# Side-chain replacements in a minibinder against a Bacillaceae FeS cluster biogenesis protein

A site built largely from β-strands offers a helical binder a mixed surface, with nonpolar side chains lying beside charges and exposed backbone groups. The binder must cover it while making up for the water that polar groups lose on burial. Here the site belonged to an FeS cluster biogenesis domain-containing protein from Bacillaceae, and the binder had 75 residues.

Target sequence, possibly one domain of the protein: MDVRIKHAAAQELKKYEYNENEGVRIEAVFVGSCSIYAEHYLKIDEEHEDDDCFGIEGIPVLVSKESQKHLHNRITLDFNSTMGFKLSSDEEVYRYNLKLERV

Starting binder: SRRLRRFLRLARRFRRGQIGPEELRREVRRFIREFRRDPPSAREKREFVEVAQRYANLFAEIRPDLYELMEFLWN

The predicted pose of the binder on its target:
Amino acid sequence: MDVRIKHAAAQELKKYEYNENEGVRIEAVFVGSCSIYAEHYLKIDEEHEDDDCFGIEGIPVLVSKESQKHLHNRITLDFNSTMGFKLSSDEEVYRYNLKLERV
Amino acid sequence: SRRLRRFLRLARRFRRGQIGPEELRREVRRFIREFRRDPPSAREKREFVEVAQRYANLFAEIRPDLYELMEFLWN
Repeated sequence: MDVRIKHAAAQELKKYEYNENEGVRIEAVFVGSCSIYAEHYLKIDEEHEDDDCFGIEGIPVLVSKESQKHLHNRITLDFNSTMGFKLSSDEEVYRYNLKLERV
Repeated sequence: SRRLRRFLRLARRFRRGQIGPEELRREVRRFIREFRRDPPSAREKREFVEVAQRYANLFAEIRPDLYELMEFLWN
């Protein structure tokens, strides 16, 4: 998996404090009851055993192997101070207005 | 704001089945034209994006049209 963090997003992520085992989790959850798409989250969270960890501009980014099943191979995180975080691939935007939440 | 109230009413009518996806698409494109003429404030952008993303999550059929609106506002 290829994870890209645009400059504006990297700067915003650096404003938060991270404990020793924490990173920025990009999560994709398939919603199998009433939805035909995945839900997407952006979280400060501890690393889990099923995570792949990507060091990007000094930021540990966590994506579980399960989440990767619902994401394209190349994903991009961008940020706009008015509209929040944007998660996309080369093919589609997954979500606008993502908020970074602490677990 | 008056524009946000119109957007909320549009979204509610769609959710209740009172309008279809074609009418919603036309109305969303009307909002984009209005925003070109009378640009939204930062606050109005935030409010629109919050509502549009919520409805895009719930209704896949109109997600592309709502994402067109949000991409317009992003730029």

Nothing was tested at the bench, so all structures and effects on binding are a model's predictions. Each trial applied one or more replacements to the best binder so far, called the template, and was compared with it.

## Trial 1: R5Q

R5Q scored about level with the template and was not kept. Neither arginine nor glutamine at this helix 1 position made lasting contact with the target.

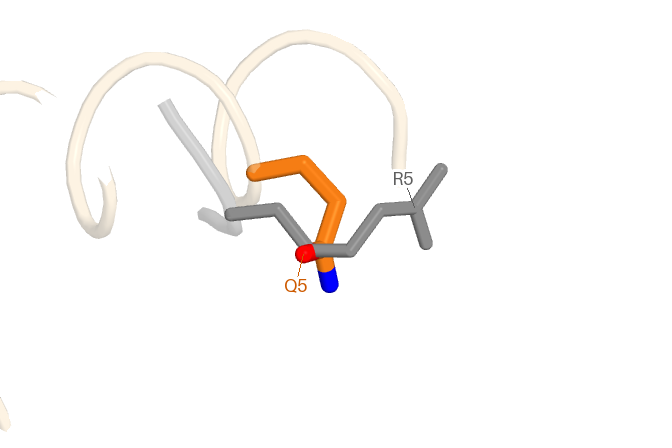
R5Q, with the old side chain gray and the new one orange; target residues, blue in close-ups, are too distant to appear. Throughout, dashed lines are the polar contacts of just the one model drawn; only those that persist from model to model count as bonds in the text.

## Trial 2: Y67F

Y67F was computed to be roughly neutral, and tyrosine stayed. In helix 4, phenylalanine lay against target V93, Y94 and Y96, as tyrosine had. The hydrogen bond to the target Y94 backbone disappeared with the hydroxyl, while the binder's backbone gained one to target Y96. The ring appeared to matter more than its hydroxyl.

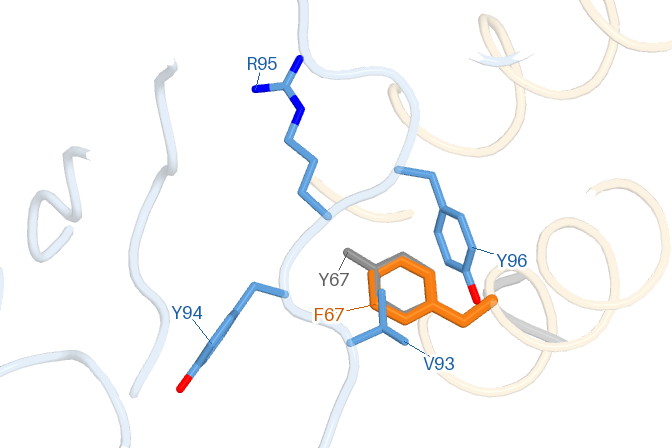
Y67F beside target V93, Y94, R95 and Y96.

## Trial 3: W74E

W74E scored far below the template and was discarded. The tryptophan, near the end of helix 4, had covered target D78, F79, N80, M83 and K86. The variant could not be placed reliably, but a small, charged glutamate probably could not replace the broad indole surface.

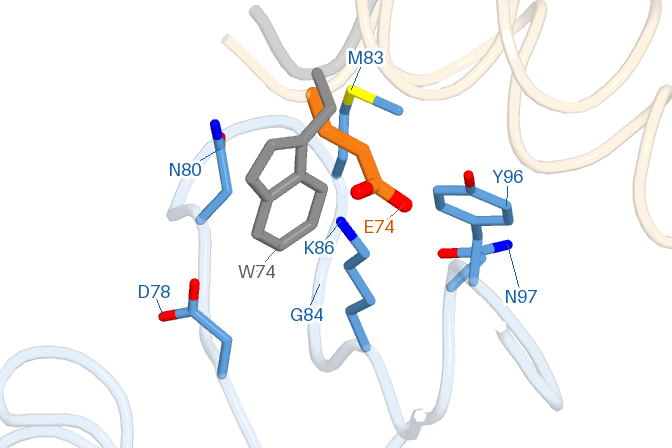
W74E laid onto the template's pose, near target D78, N80, M83 and K86.

## Trial 4: Y67L

Y67L underperformed the template in silico and was dropped. Its binding geometry was uncertain. Since phenylalanine had been tolerated, target V93, Y94 and Y96 may suit a flat aromatic ring better than a branched aliphatic group.

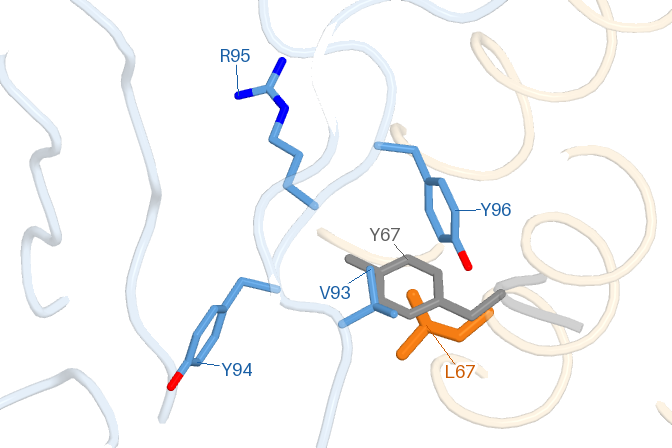
Y67L with target V93, Y94, R95 and Y96.

## Trial 5: N57D

N57D scored above the template and was carried forward. In helix 3, the asparagine's backbone had hydrogen-bonded to target Y37. Aspartate instead formed a salt bridge with target R95, so adding a complementary charge at nearly constant size plausibly explained the gain. Binder R63 also traded its hydrogen bond to the target Y94 backbone for contact with target Y37.

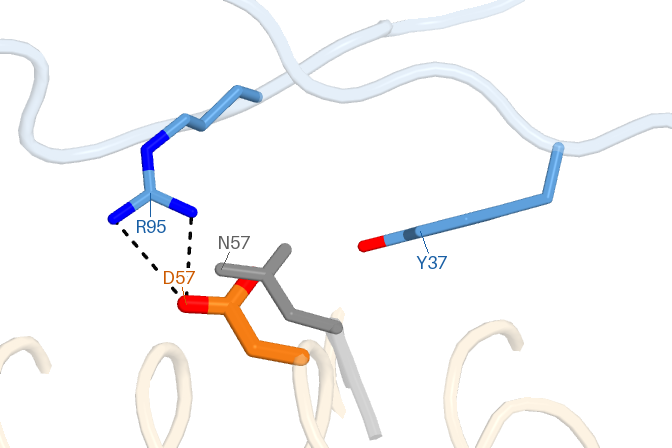
N57D with target Y37 and R95.

## Trial 6: V49N

V49N was computed to be strongly unfavorable, and valine was retained. This helix 3 residue had rested against target M83 and N97. No dependable arrangement emerged for the variant; a polar amide was presumably a poor partner for the methionine.

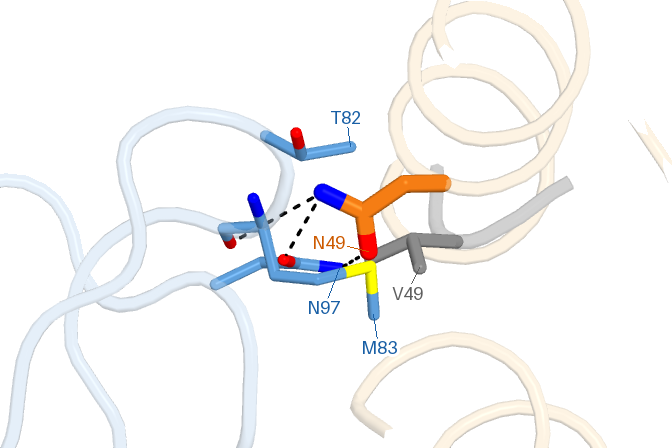
V49N near target T82, M83 and N97.

## Trial 7: Y67Q

Y67Q scored below the template and was set aside. Glutamine hydrogen-bonded to the target V93 backbone but gave up tyrosine's packing and hydrogen bonds along that stretch, and binder L73 lost contact with target M83. The new polar bond apparently did not compensate for the ring.

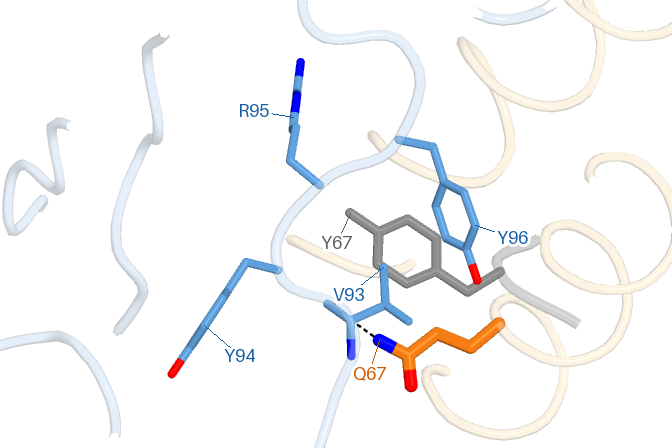
Y67Q alongside target V93, Y94, R95 and Y96.

## Trial 8: M70L

M70L outperformed the template in silico and was kept alongside N57D. From helix 4, methionine had touched target Y96, whereas leucine reached both Y96 and M83. Binder W74 and the backbone of binder E71 gained contacts with target Y96, as did binder Q53 with target N97. The branched side chain may have filled this nonpolar space better and settled its neighbors.

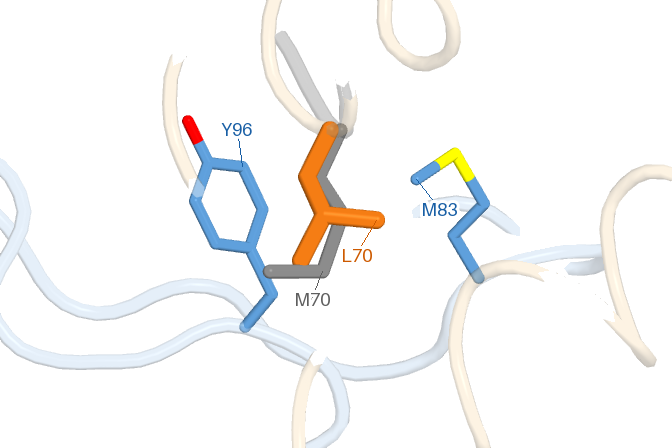
M70L with target M83 and Y96.

## Trial 9: W74I

W74I underperformed by a wide margin in silico and was rejected. The variant's placement was unresolved. Isoleucine is hydrophobic but probably too small to span the tryptophan's patch, which now included target Y96.

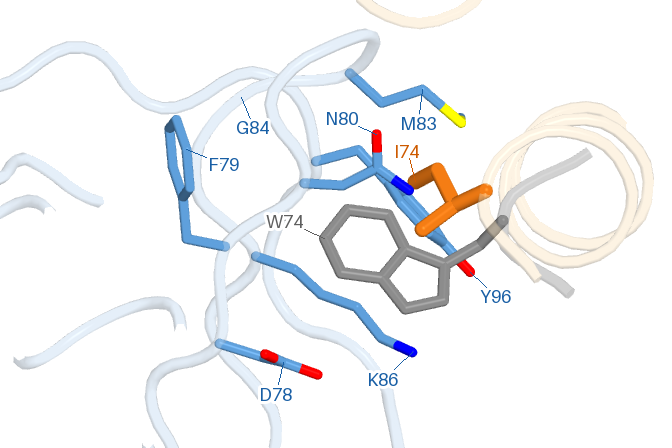
W74I laid onto the template's pose, near target F79, M83, K86 and Y96.

## Trial 10: D57W and W74H

Together, D57W and W74H scored far below the template, and neither was kept. Tryptophan at 57 forfeited the salt bridge to target R95 and found no stable partner. Histidine at 74 still touched target M83, K86 and Y96, and its backbone hydrogen-bonded to target N80, but it no longer reached target D78 or F79. The binder also shifted on the site. Either replacement could have contributed to the decline.

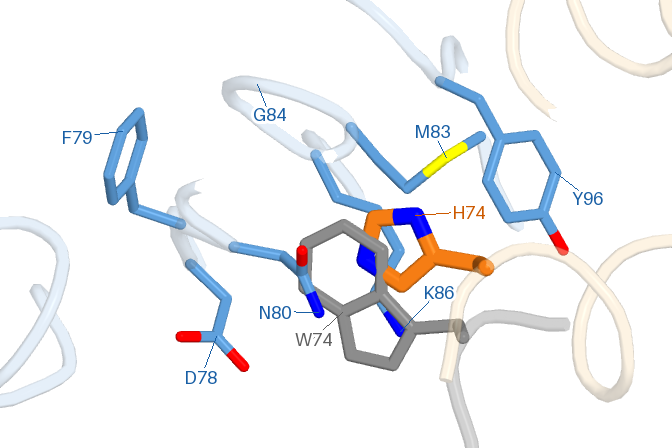
W74H among target D78, F79, N80, M83, K86 and Y96.

## Trial 11: W74Q

W74Q was computed to be highly unfavorable, leaving the template unchanged. No trustworthy geometry was obtained, although the result again suggested a need for the large indole ring, which a neutral amide cannot mimic.

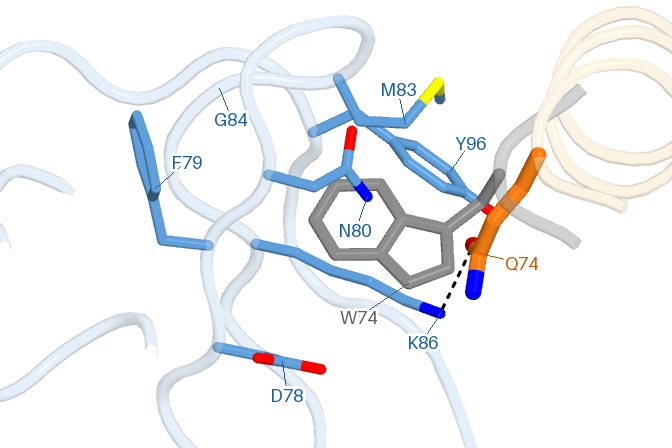
W74Q near target F79, N80, M83 and K86.

## Trial 12: R46H and L70N

The pair R46H and L70N scored below the template and was dropped. In helix 3, arginine had leaned on target T82, whereas histidine only grazed target T82, M83 and N97. Asparagine at 70 kept contact with target Y96 but lost M83, and binder V49 and Q53 both parted from target N97. Looser packing was a plausible cause, though it could not be assigned to either replacement.

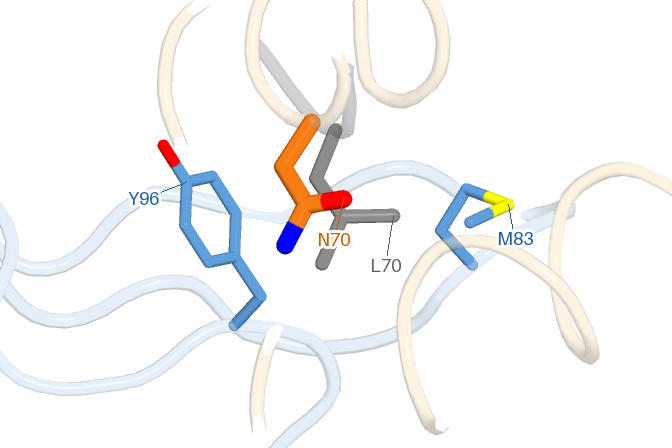
L70N beside target M83 and Y96.

## Trial 13: Y67V and L70M

Combining Y67V with L70M greatly underperformed in silico, so the template stood. Valine merely brushed target Y96, where tyrosine had lain along target V93 through Y96. Methionine at 70 lost target M83, undoing the gain of trial 8. Removal of the ring probably added to that cost, but valine was not tried alone.

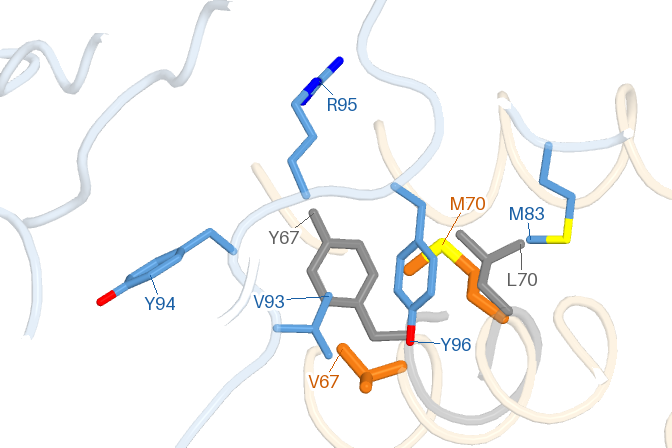
Y67V and L70M with target M83, V93, Y94, R95 and Y96.

## Trial 14: L70K

L70K scored far below the template and was not adopted. Lysine touched target Y96 but not M83, and binder Y67 lost its hydrogen bond to the target Y94 backbone. A charge in this nonpolar space was probably costly, despite new contacts from binder R46 to target T82, M83 and N97.

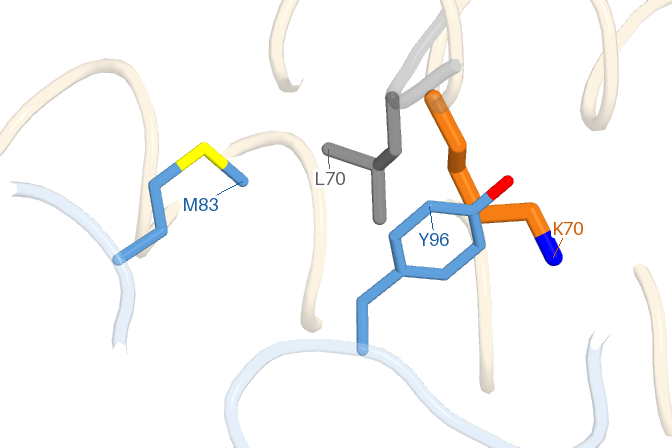
L70K near target M83 and Y96.

## Trial 15: W74R

W74R was computed to be very unfavorable, and tryptophan remained. The complex could not be modelled with confidence. Arginine is long and has a flat tip, but it lacks indole's nonpolar area and might be repelled by target K86.

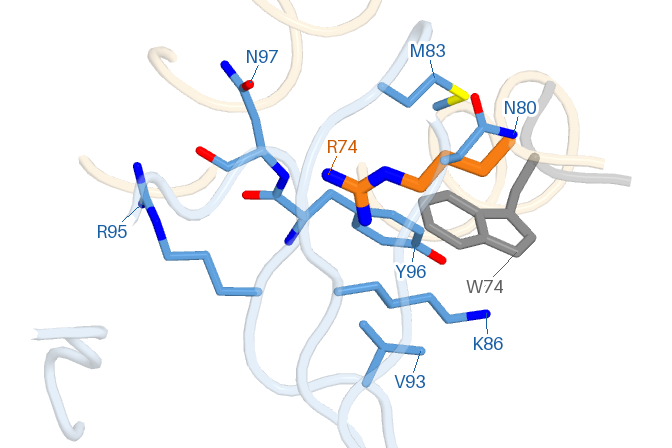
W74R laid onto the template's pose, near target N80, M83, K86 and Y96.

## Trial 16: A42E and R54E

A42E with R54E outperformed the template in silico, and both helix 3 replacements were carried forward. Alanine had only skimmed target T82, whereas the longer glutamate hydrogen-bonded to it, and binder R46 lost its contact there. Position 54 had no persistent target partner before or after. The new bond may have helped, as may the more negative charge, but the replacements were not tested separately.

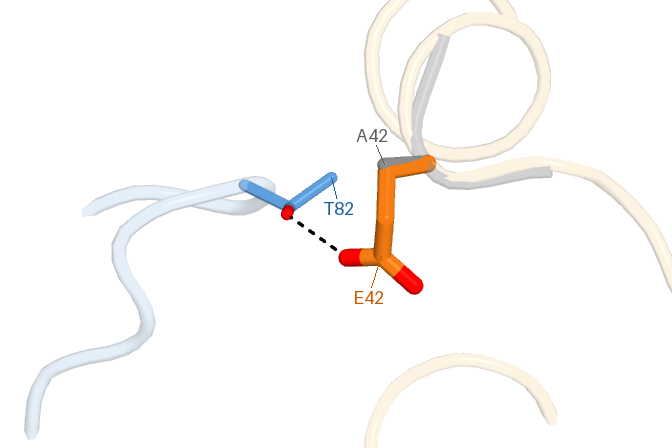
A42E beside target T82.

## Trial 17: Q53D

Q53D scored far below the template and was discarded. From helix 3, glutamine had lain across target R95, Y96 and N97 and hydrogen-bonded to the Y96 backbone. Aspartate exchanged all of this for a salt bridge with target R95. It probably lacked the reach and the hydrogen-bond donor needed to engage that strand.

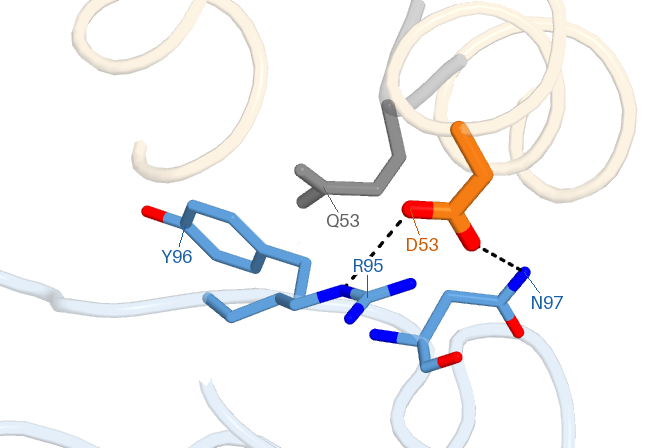
Q53D with target R95, Y96 and N97.

## The design with A42E, R54E, N57D and M70L

The best design came from trial 16. It scored far above the starting binder, and its interface was predicted with confidence.

Final binder: SRRLRRFLRLARRFRRGQIGPEELRREVRRFIREFRRDPPSEREKREFVEVAQEYADLFAEIRPDLYELLEFLWN

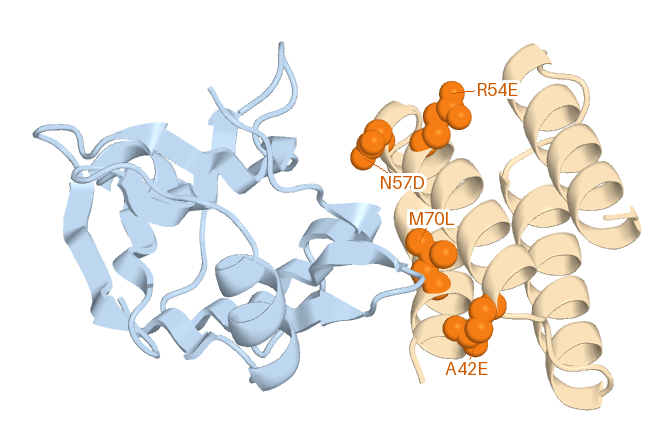
The final complex, with the target pale blue, the binder pale orange and the side chains changed by A42E, R54E, N57D and M70L as orange spheres.

The predictions favored a core on binder helix 4, with tryptophan at 74 covering the patch around target M83 and K86, leucine at 70 joining target M83 and Y96, and tyrosine or phenylalanine at 67 along target V93 to Y96. Binder E71 paired with target K86 and binder L73 touched target M83, but neither was varied. On helix 3, the predictions favored valine at 49 against target M83, glutamine at 53 bonding to the target backbone, and aspartate at 57 facing target R95. Glutamates at 42 and 54 were favored as a pair, with only the former contacting the target.

The changes to avoid, by the same predictions, were smaller or charged residues at 74, loss of the ring at 67, a polar amide at 49 and a positive charge at 70. A salt bridge to target R95 accompanied a computed gain from position 57, but a large loss from position 53, where it came at the expense of packing and a hydrogen bond to the target backbone.